# Mutating an antibody against a response regulatory domain

An arginine on a helix, flanked by prolines and alanines, marked this site on a bacterial response regulatory domain-containing protein. The binder was an antibody Fv. Nothing here was measured: all structures and outcomes were computed predictions.

Target: MHVLIADDDHVTVQLLSSVLKASGFELTIARDAMQAVMMAMRNPPDAVILDIGMPGGSGLQVLERLKASTKTNAVPVIVVTALTDPALPRKAAALGADEFFTKPIALDRLRSALDRLLGKSPPAEPGHERDRD

Starting design: VH: DVQLQESGPSLVKPSQTLSLTCSVTGDSMSAFLFSWIRKFPGNRLEYMGYVMGEGSTEYNPSLKSRISITRDTSKNQYYLDLNSVTTEDTATYYCANDLFDYWGQGTLVTVSA VL: DIVLTQSPATLSVTPGNSVSLSCRASQSVDREVHWYQQKSHESPRLLIKYASTRVSGIPSRFRGRGRGTRFRLSINSVETEDFGMYFCQQTEDFLLTFGGGTKLEIK

Predicted structure:
């Protein structure tokens, strides 16, 4: 499973990389909006973790472009951000975001959301847990 | 598709806490933000606030001292607690998804001695 | 808070005639206005999003327009199932607000 992390904050990238590599994901890191779009289009990941806090609102533009392209529109996008504008979660949802987290990130919840979006059962879960919806 | 249903008591006494549950079924994985809205007698709608899948909340400033919106991910349920109610809190209460294309049926809560 | 003012409060119409409902915002909300229908004992139903985009399954007789502070919902050739309350809503700001509603009733 391949995850693209689009975030220019080194601390966040290191933290996410440690957790996701321990979970067996292959990672690609984009540090700006242009890299994120180019990397996702050239080699579509299984999921994207996207920081929309980049200057000029470029993160929302990345989200919009990924959801508009037939190459990437089915790829789940988890938005993370240090921004506190309470209107952002609904705006991200309107552009097609699949999850929204504020920093500091609750890593156990982010990993659970990623596994859910990819249909993956965590290896440490009891082997007989069932979805009973 | 997502289905939402509100449940809870229909009668609450003044000064008590109003507690409601929104149960989400169907393809609930497609929405990460859920809202509470209420409709007063006389058809005035008021947005109360939201909770996100990761637990973050934002509240209408007029309710901020009395409101709590929470979730239980294992049950796929969202909760509204409104403290210190008065008769002015009598309303039909709705839960809705992030884009308001799915609403619950609404539950009327009357606040009366 | 962004105040939405709907007019008229009540609109009486004979089925087959056309009507237009008004929603005015106290400040610009760009195109972030949405229209809902609510019939007695039902939940609100989203009709039009982002001023002019009809939601899937909504009849073409419903048409929205507007930008900035002035918005309208038109219903061409009103049918008997169209009677009920209509609300506008803005989502420009986190604190979502609704208009006071227009009651569409049979003349």
């Amino acid at each position: 499973m391949h995850v693209l992390i689009a975030d220019d904050d080194h601390v966040t990238v290191q933290l996410l990389s440690s957790v996701l590599k321990a979970s067996g994901f292959e990672l690609t890191i984009a540090r700006d909006a242009m890299q994120a779009v180019m990397m996702a289009m050239r080699n579509p990941p299984d999921a994207v973790i996207l920081d929309i806090g980049m200057p000029g609102g470029s993160g929302l533009q990345v989200l919009e472009r990924l959801k508009a392209s037939t190459k990437t529109n089915a790829v789940p996008v988890i938005v993370v951000t240090a921004l506190t504008d309470p209107a952002l979660p609904r705006k991200a949802a309107a552009l097609g975001a699949d999850e929204f987290f504020t920093k500091p990130i609750a890593l156990d919840r982010l990993r659970s959301a990623l596994d859910r979006l990819l249909g993956k059962s965590p290896p440490a879960e009891p082997g007989h847990e069932r979805d009973r919806d | 598709d997502v289905q939402l249903q509100e449940s809870g008591p229909s009668l609450v006494k003044p000064s008590q806490t109003l507690s409601l549950t929104c149960s989400v079924t169907g393809d609930s994985m497609s929405a990460f933000l859920f809202s509470w809205i209420r409709k007063f007698p006389g058809n005035r709608l008021e947005y109360m606030g939201y909770v996100m899948g990761e637990g973050s909340t934002e509240y209408n400033p007029s309710l901020k001292s009395r409101i709590s919106i929470t979730r239980d991910t294992s049950k796929n349920q969202y909760y509204l607690d409104l403290n210190s109610v008065t008769t002015e809190d009598t309303a039909t209460y709705y839960c809705a998804n992030d884009l308001f294309d799915y609403w619950g049926q609404g539950t009327l809560v009357t606040v009366s001695a | 808070d962004i105040v939405l003012t709907q007019s008229p409060a009540t609109l009486s119409v004979t089925p087959g005639n056309s009507v237009s409902l008004s929603c005015r915002a106290s400040q610009s909300v760009d195109r972030e206005v949405h229209w809902y229908q609510q019939k007695s004992h039902e939940s609100p139903r989203l009709l039009i999003k982002y001023a002019s985009t009809r939601v899937s399954g909504i009849p073409s007789r419903f048409r929205g327009r507007g930008r900035g502070t002035r918005f309208r919902l038109s219903i061409n050739s009103v049918e008997t199932e169209d009677f009920g309350m209509y609300f506008c809503q803005q989502t420009e700001d986190f604190l979502l607000t609704f208009g006071g509603g227009t009651k569409l009733e049979i003349k």

Numbering runs sequentially along each chain, not by an antibody scheme. Binder residues carry VH or VL, and unprefixed residues, such as that arginine, Arg90, are the target's. Each variant was made from the baseline, the best design so far, and compared with it.

## VH S56T

VH Ser56, in CDR-H2, grazed Thr102. With threonine engineered in, the target was predicted to find the binder an essentially unchanged partner, so the baseline stayed. The contact remained marginal, suggesting that the added methyl had little to do. Elsewhere, VH Arg71 came near the like-charged Arg109.

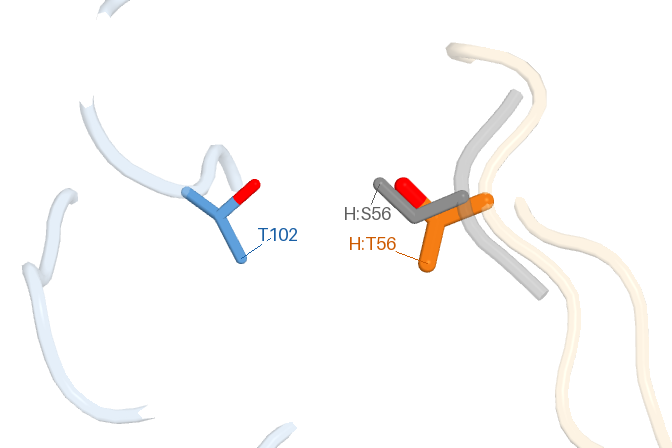
VH S56T beside Thr102, with the old side chain gray, the new one orange and target residues blue. Throughout, dashed lines are the polar contacts of just the one model drawn; only those that persist from model to model count as bonds in the text.

## VH E58V

VH Glu58, in CDR-H2, rested against Pro86. Were the binder to take on valine, the expected result would be a large loss of binding. No reliable pose emerged; the short, branched side chain may have failed to reach the proline.

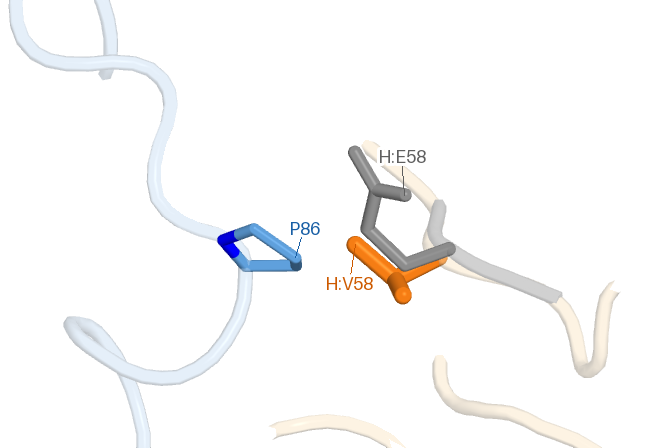
VH E58V near Pro86, overlaid on the baseline pose.

## VH E58M

Methionine offered a longer replacement for the same glutamate against Pro86. VH E58M versus the baseline: far weaker in prediction. The complex was again uncertain. Length alone apparently did not suffice, so the carboxylate that both mutations removed may have mattered.

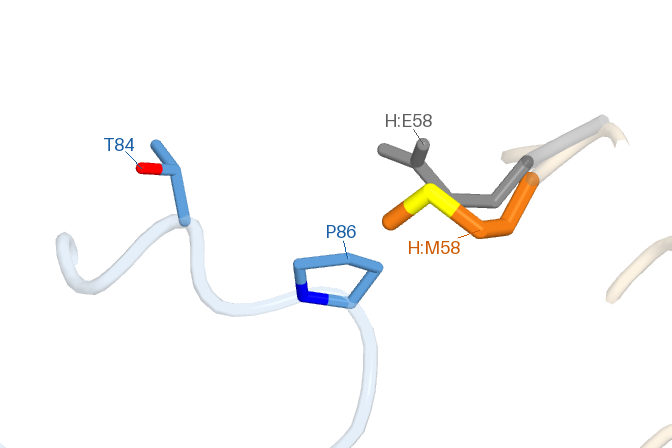
VH E58M near Thr84 and Pro86, overlaid on the baseline pose.

## VL F94L

VL Phe94, in CDR-L3, lay against Pro86 and Ala87. With leucine there, the target was predicted to find the binder a much looser partner. The antibody could not be placed confidently. Aromatic faces stack well on proline, which leucine probably could not imitate.

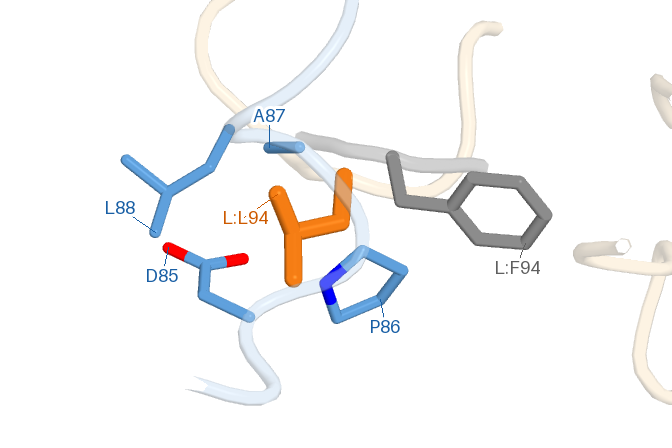
VL F94L near Asp85, Pro86, Ala87 and Leu88, overlaid on the baseline pose.

## VH L99R

VH Leu99, in CDR-H3, covered Ala93 and Ala94. Were it to become arginine, the computed result would be about the same binding, and the baseline was kept. Arginine hydrogen-bonded to the Ala93 backbone, but VH Ser35 and the VH Asp98 backbone lost their hydrogen bonds to Arg90, perhaps cancelling the gain.

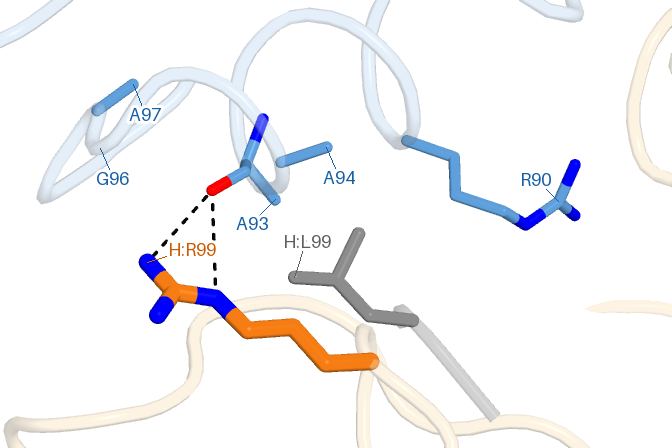
VH L99R with Arg90, Ala93, Ala94, Gly96 and Ala97.

## VH L99F

Phenylalanine next replaced the leucine over those two alanines. Predicted binding versus the baseline: far weaker. No dependable pose was found. A rigid ring may have crowded the helix where leucine fitted and flexible arginine could adapt.

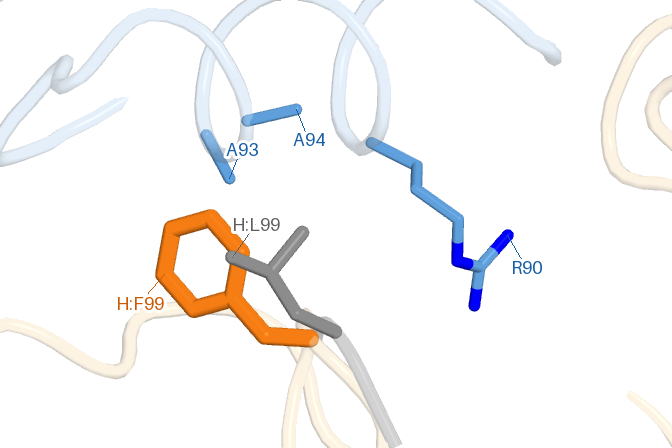
VH L99F with Arg90, Ala93 and Ala94.

## VL F94N

Asparagine replaced the VL Phe94 ring against Pro86 and Ala87. The target was expected to find this variant a far looser partner. Its placement was unresolved. With both a polar and an aliphatic substitute failing, the ring itself seemed important.

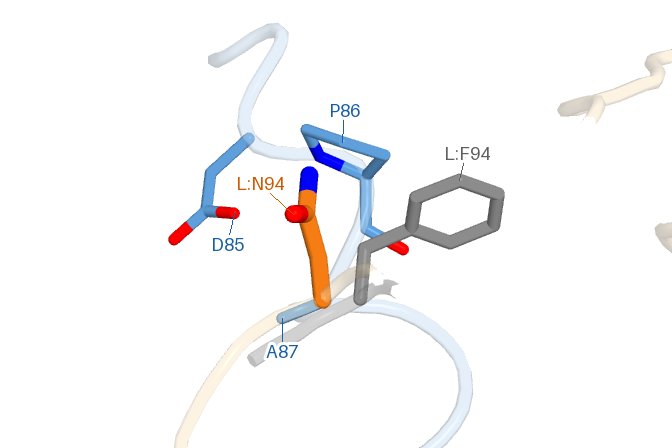
VL F94N near Asp85, Pro86 and Ala87, overlaid on the baseline pose.

## VH G55R

VH Gly55, in CDR-H2, only brushed Arg109. Were arginine introduced, the modelled result would be a loss of binding. It found no lasting contact, and VH Glu54 came away from Phe101. Repulsion from Arg109, or the loss of glycine's flexibility, may have disturbed the loop.

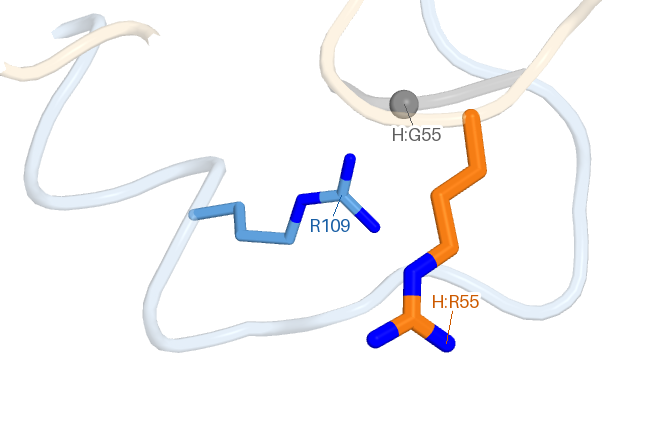
VH G55R with Arg109.

## VH F32L

VH Phe32, in CDR-H1, spanned Pro89, Ala93, Ala97, Asp98, Glu99 and Phe100. The leucine variant versus the baseline: roughly equivalent in prediction, and not adopted. Leucine kept only Ala93 and Glu99, the pose shifted, and VH Glu54 left Phe101. The contacts did not explain why this cost so little.

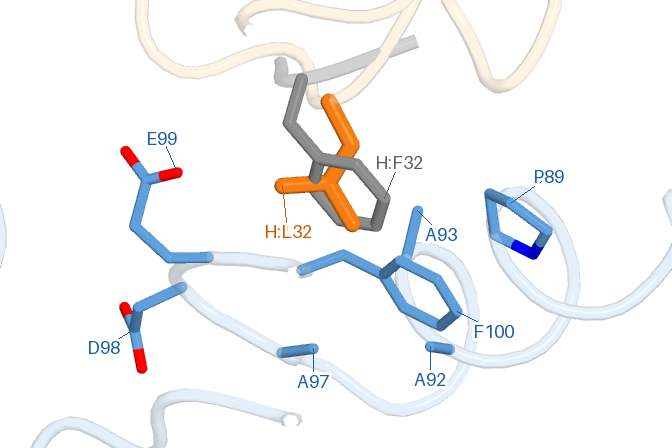
VH F32L with Pro89, Ala92, Ala93, Ala97, Asp98, Glu99 and Phe100.

## VL Y50P

VL Tyr50, in CDR-L2, scarcely reached Ala94. With proline installed, the target was predicted to find the binder a much looser partner. No trustworthy pose remained. Because the original contact was so slight, distortion of the binder's backbone was a plausible cause.

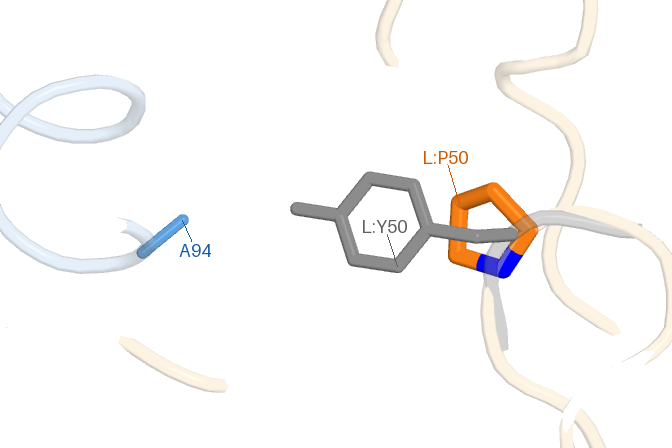
VL Y50P near Ala94, overlaid on the baseline pose.

## VH Y50L

VH Tyr50, in CDR-H2, hydrogen-bonded to the Pro86 backbone. Were the binder to take on leucine, a large loss of binding would be expected. The pose became uncertain, possibly because leucine lacked both the hydroxyl and the ring that positioned it.

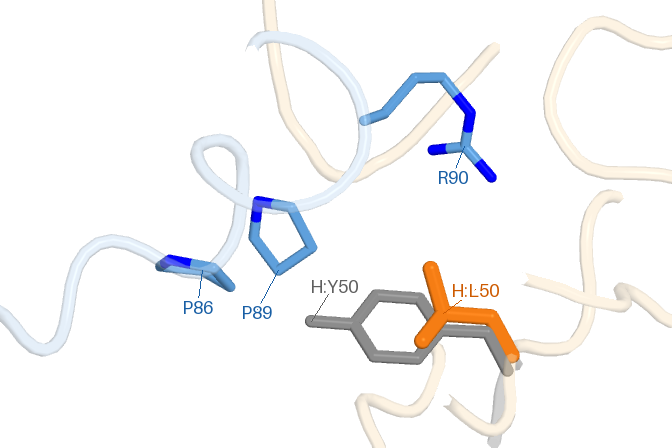
VH Y50L with Pro86, Pro89 and Arg90.

## VL L96F

VL Leu96, in CDR-L3, lightly touched Arg90. Phenylalanine versus the baseline: far weaker computed binding. The complex could not be modelled confidently; perhaps there was too little room for a ring beside the arginine.

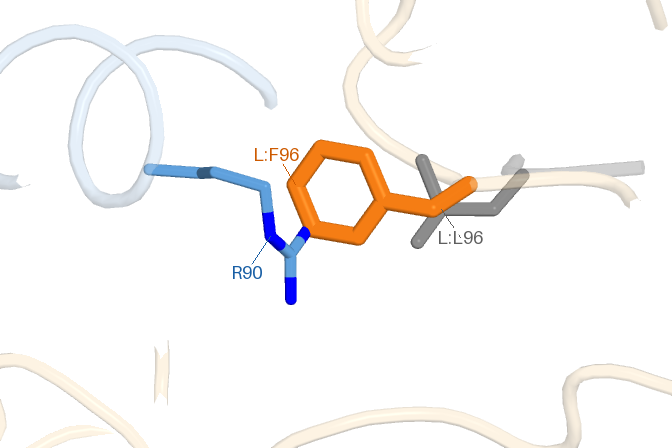
VL L96F near Arg90, overlaid on the baseline pose.

## VH F100M

VH Phe100, in CDR-H3, pressed against Arg90. With methionine engineered in, the target was predicted to find the binder a tighter partner, and this became the baseline. Methionine made no persistent target contact, but VL Thr91 now met Arg90, while VH Arg71 approached the like-charged Arg109. Removing the ring may have let Arg90 settle better between the chains.

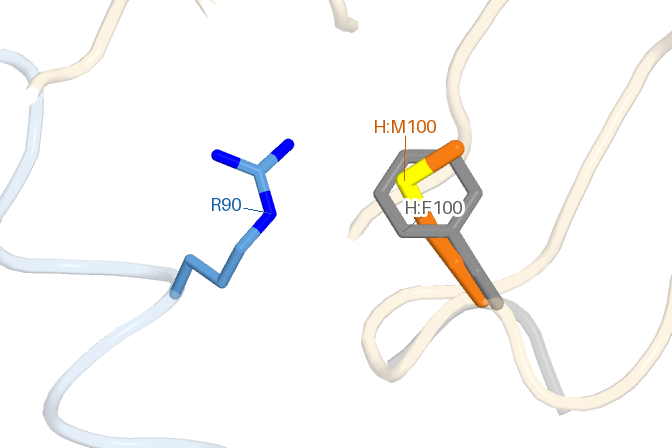
VH F100M with Arg90.

## VH M52L

VH Met52, in CDR-H2, sat against the target's Pro89 and Phe100. Taking on leucine resulted in improved predicted binding, and the mutation joined VH F100M in the baseline.

Leucine kept both contacts, and VH Glu54 gained hydrogen bonds to the backbone and side chain of Thr102. Salt bridges from VL Glu32 and VL Glu92 to Lys91 were lost. The less flexible leucine may have seated the loop better against the target's strand, outweighing those charge pairs.

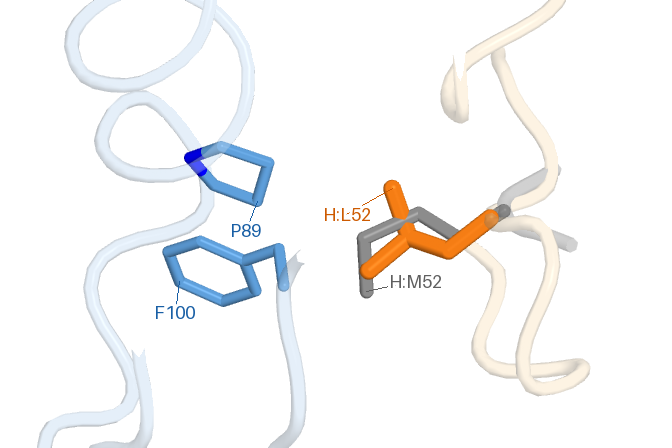
VH M52L with the target's Pro89 and Phe100.

## VL L96D

In this baseline, VL Leu96 leaned on Arg90. Aspartate versus the baseline: far weaker in prediction. Yet both it and VH Asp98 formed salt bridges with Arg90, while VH Asp98 left Ala93. Stripping water from two nearby carboxylates may have cost more than the bridges repaid.

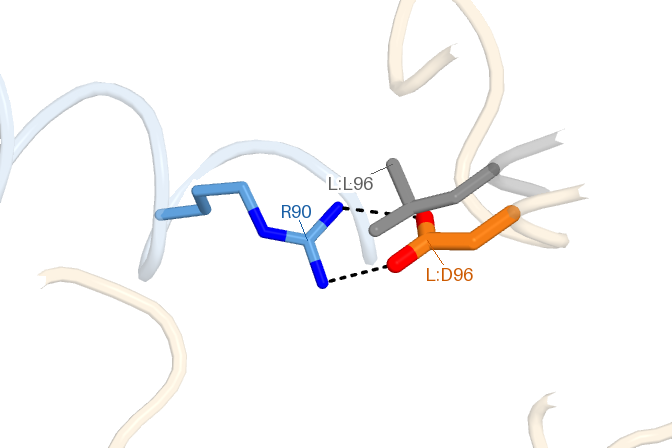
VL L96D with Arg90.

## VL T91G

VL Thr91, in CDR-L3, no longer touched the target consistently. With glycine there, the target was expected to find the binder much the same partner, and the baseline stood. Glycine made no stable contact either, suggesting that the side chain contributed little.

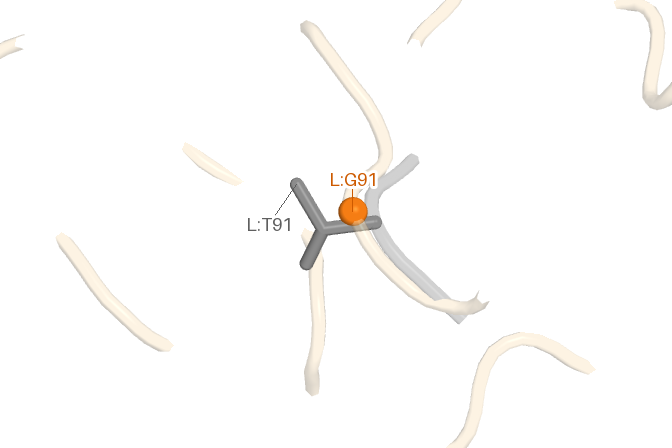
VL T91G, with no target residue near enough to draw.

## VH D98S

VH Asp98, in CDR-H3, lay against Ala93. Were it to become serine, the predicted result would be little change in binding, so aspartate stayed. The serine's backbone hydrogen-bonded to Arg90 in place of that packing, apparently an even trade.

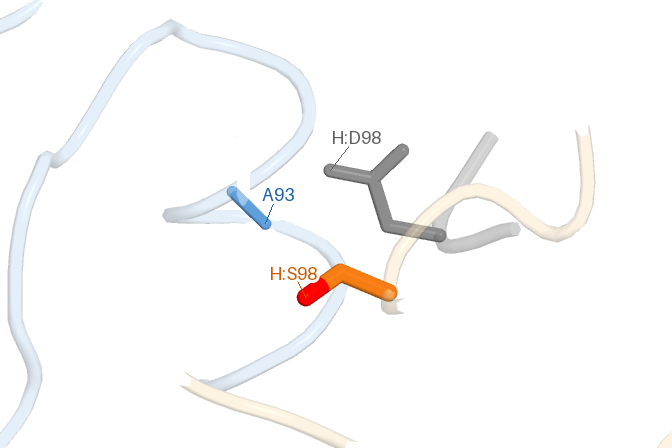
VH D98S with Ala93.

## The resulting design

The best design overall was VH F100M + VH M52L, predicted to bind far better than the start, with a confidently modelled interface.

Final design: VH: DVQLQESGPSLVKPSQTLSLTCSVTGDSMSAFLFSWIRKFPGNRLEYMGYVLGEGSTEYNPSLKSRISITRDTSKNQYYLDLNSVTTEDTATYYCANDLMDYWGQGTLVTVSA VL: DIVLTQSPATLSVTPGNSVSLSCRASQSVDREVHWYQQKSHESPRLLIKYASTRVSGIPSRFRGRGRGTRFRLSINSVETEDFGMYFCQQTEDFLLTFGGGTKLEIK

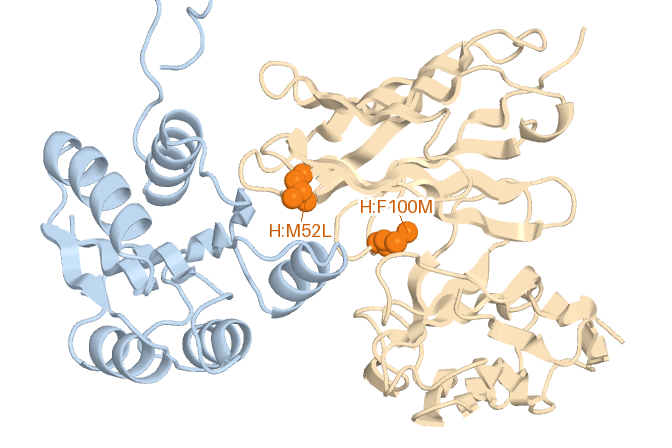
The final complex, target pale blue and binder pale orange, with side chains that differ from the start as orange spheres.

## What this target wanted

Around Pro86, the predictions favored an aromatic ring at VL 94, a hydrogen-bonding tyrosine at VH 50 and glutamate at VH 58. Over Pro89 and Phe100, they preferred leucine to methionine at VH 52, with VH Glu54 bonding to Thr102. VH Phe32 touched the most residues, yet leucine served about as well.

Around Arg90, which hydrogen-bonded to framework VH Tyr47, they favored nonpolar side chains of moderate size: leucine at VL 96 and methionine at VH 100. Beside Ala93, VH 99 accepted leucine or arginine.

The predictions argued against phenylalanine at VL 96 or VH 99, proline at VL 50 and arginine at VH 55. They also disfavored aspartate at VL 96, even though it formed a salt bridge with Arg90.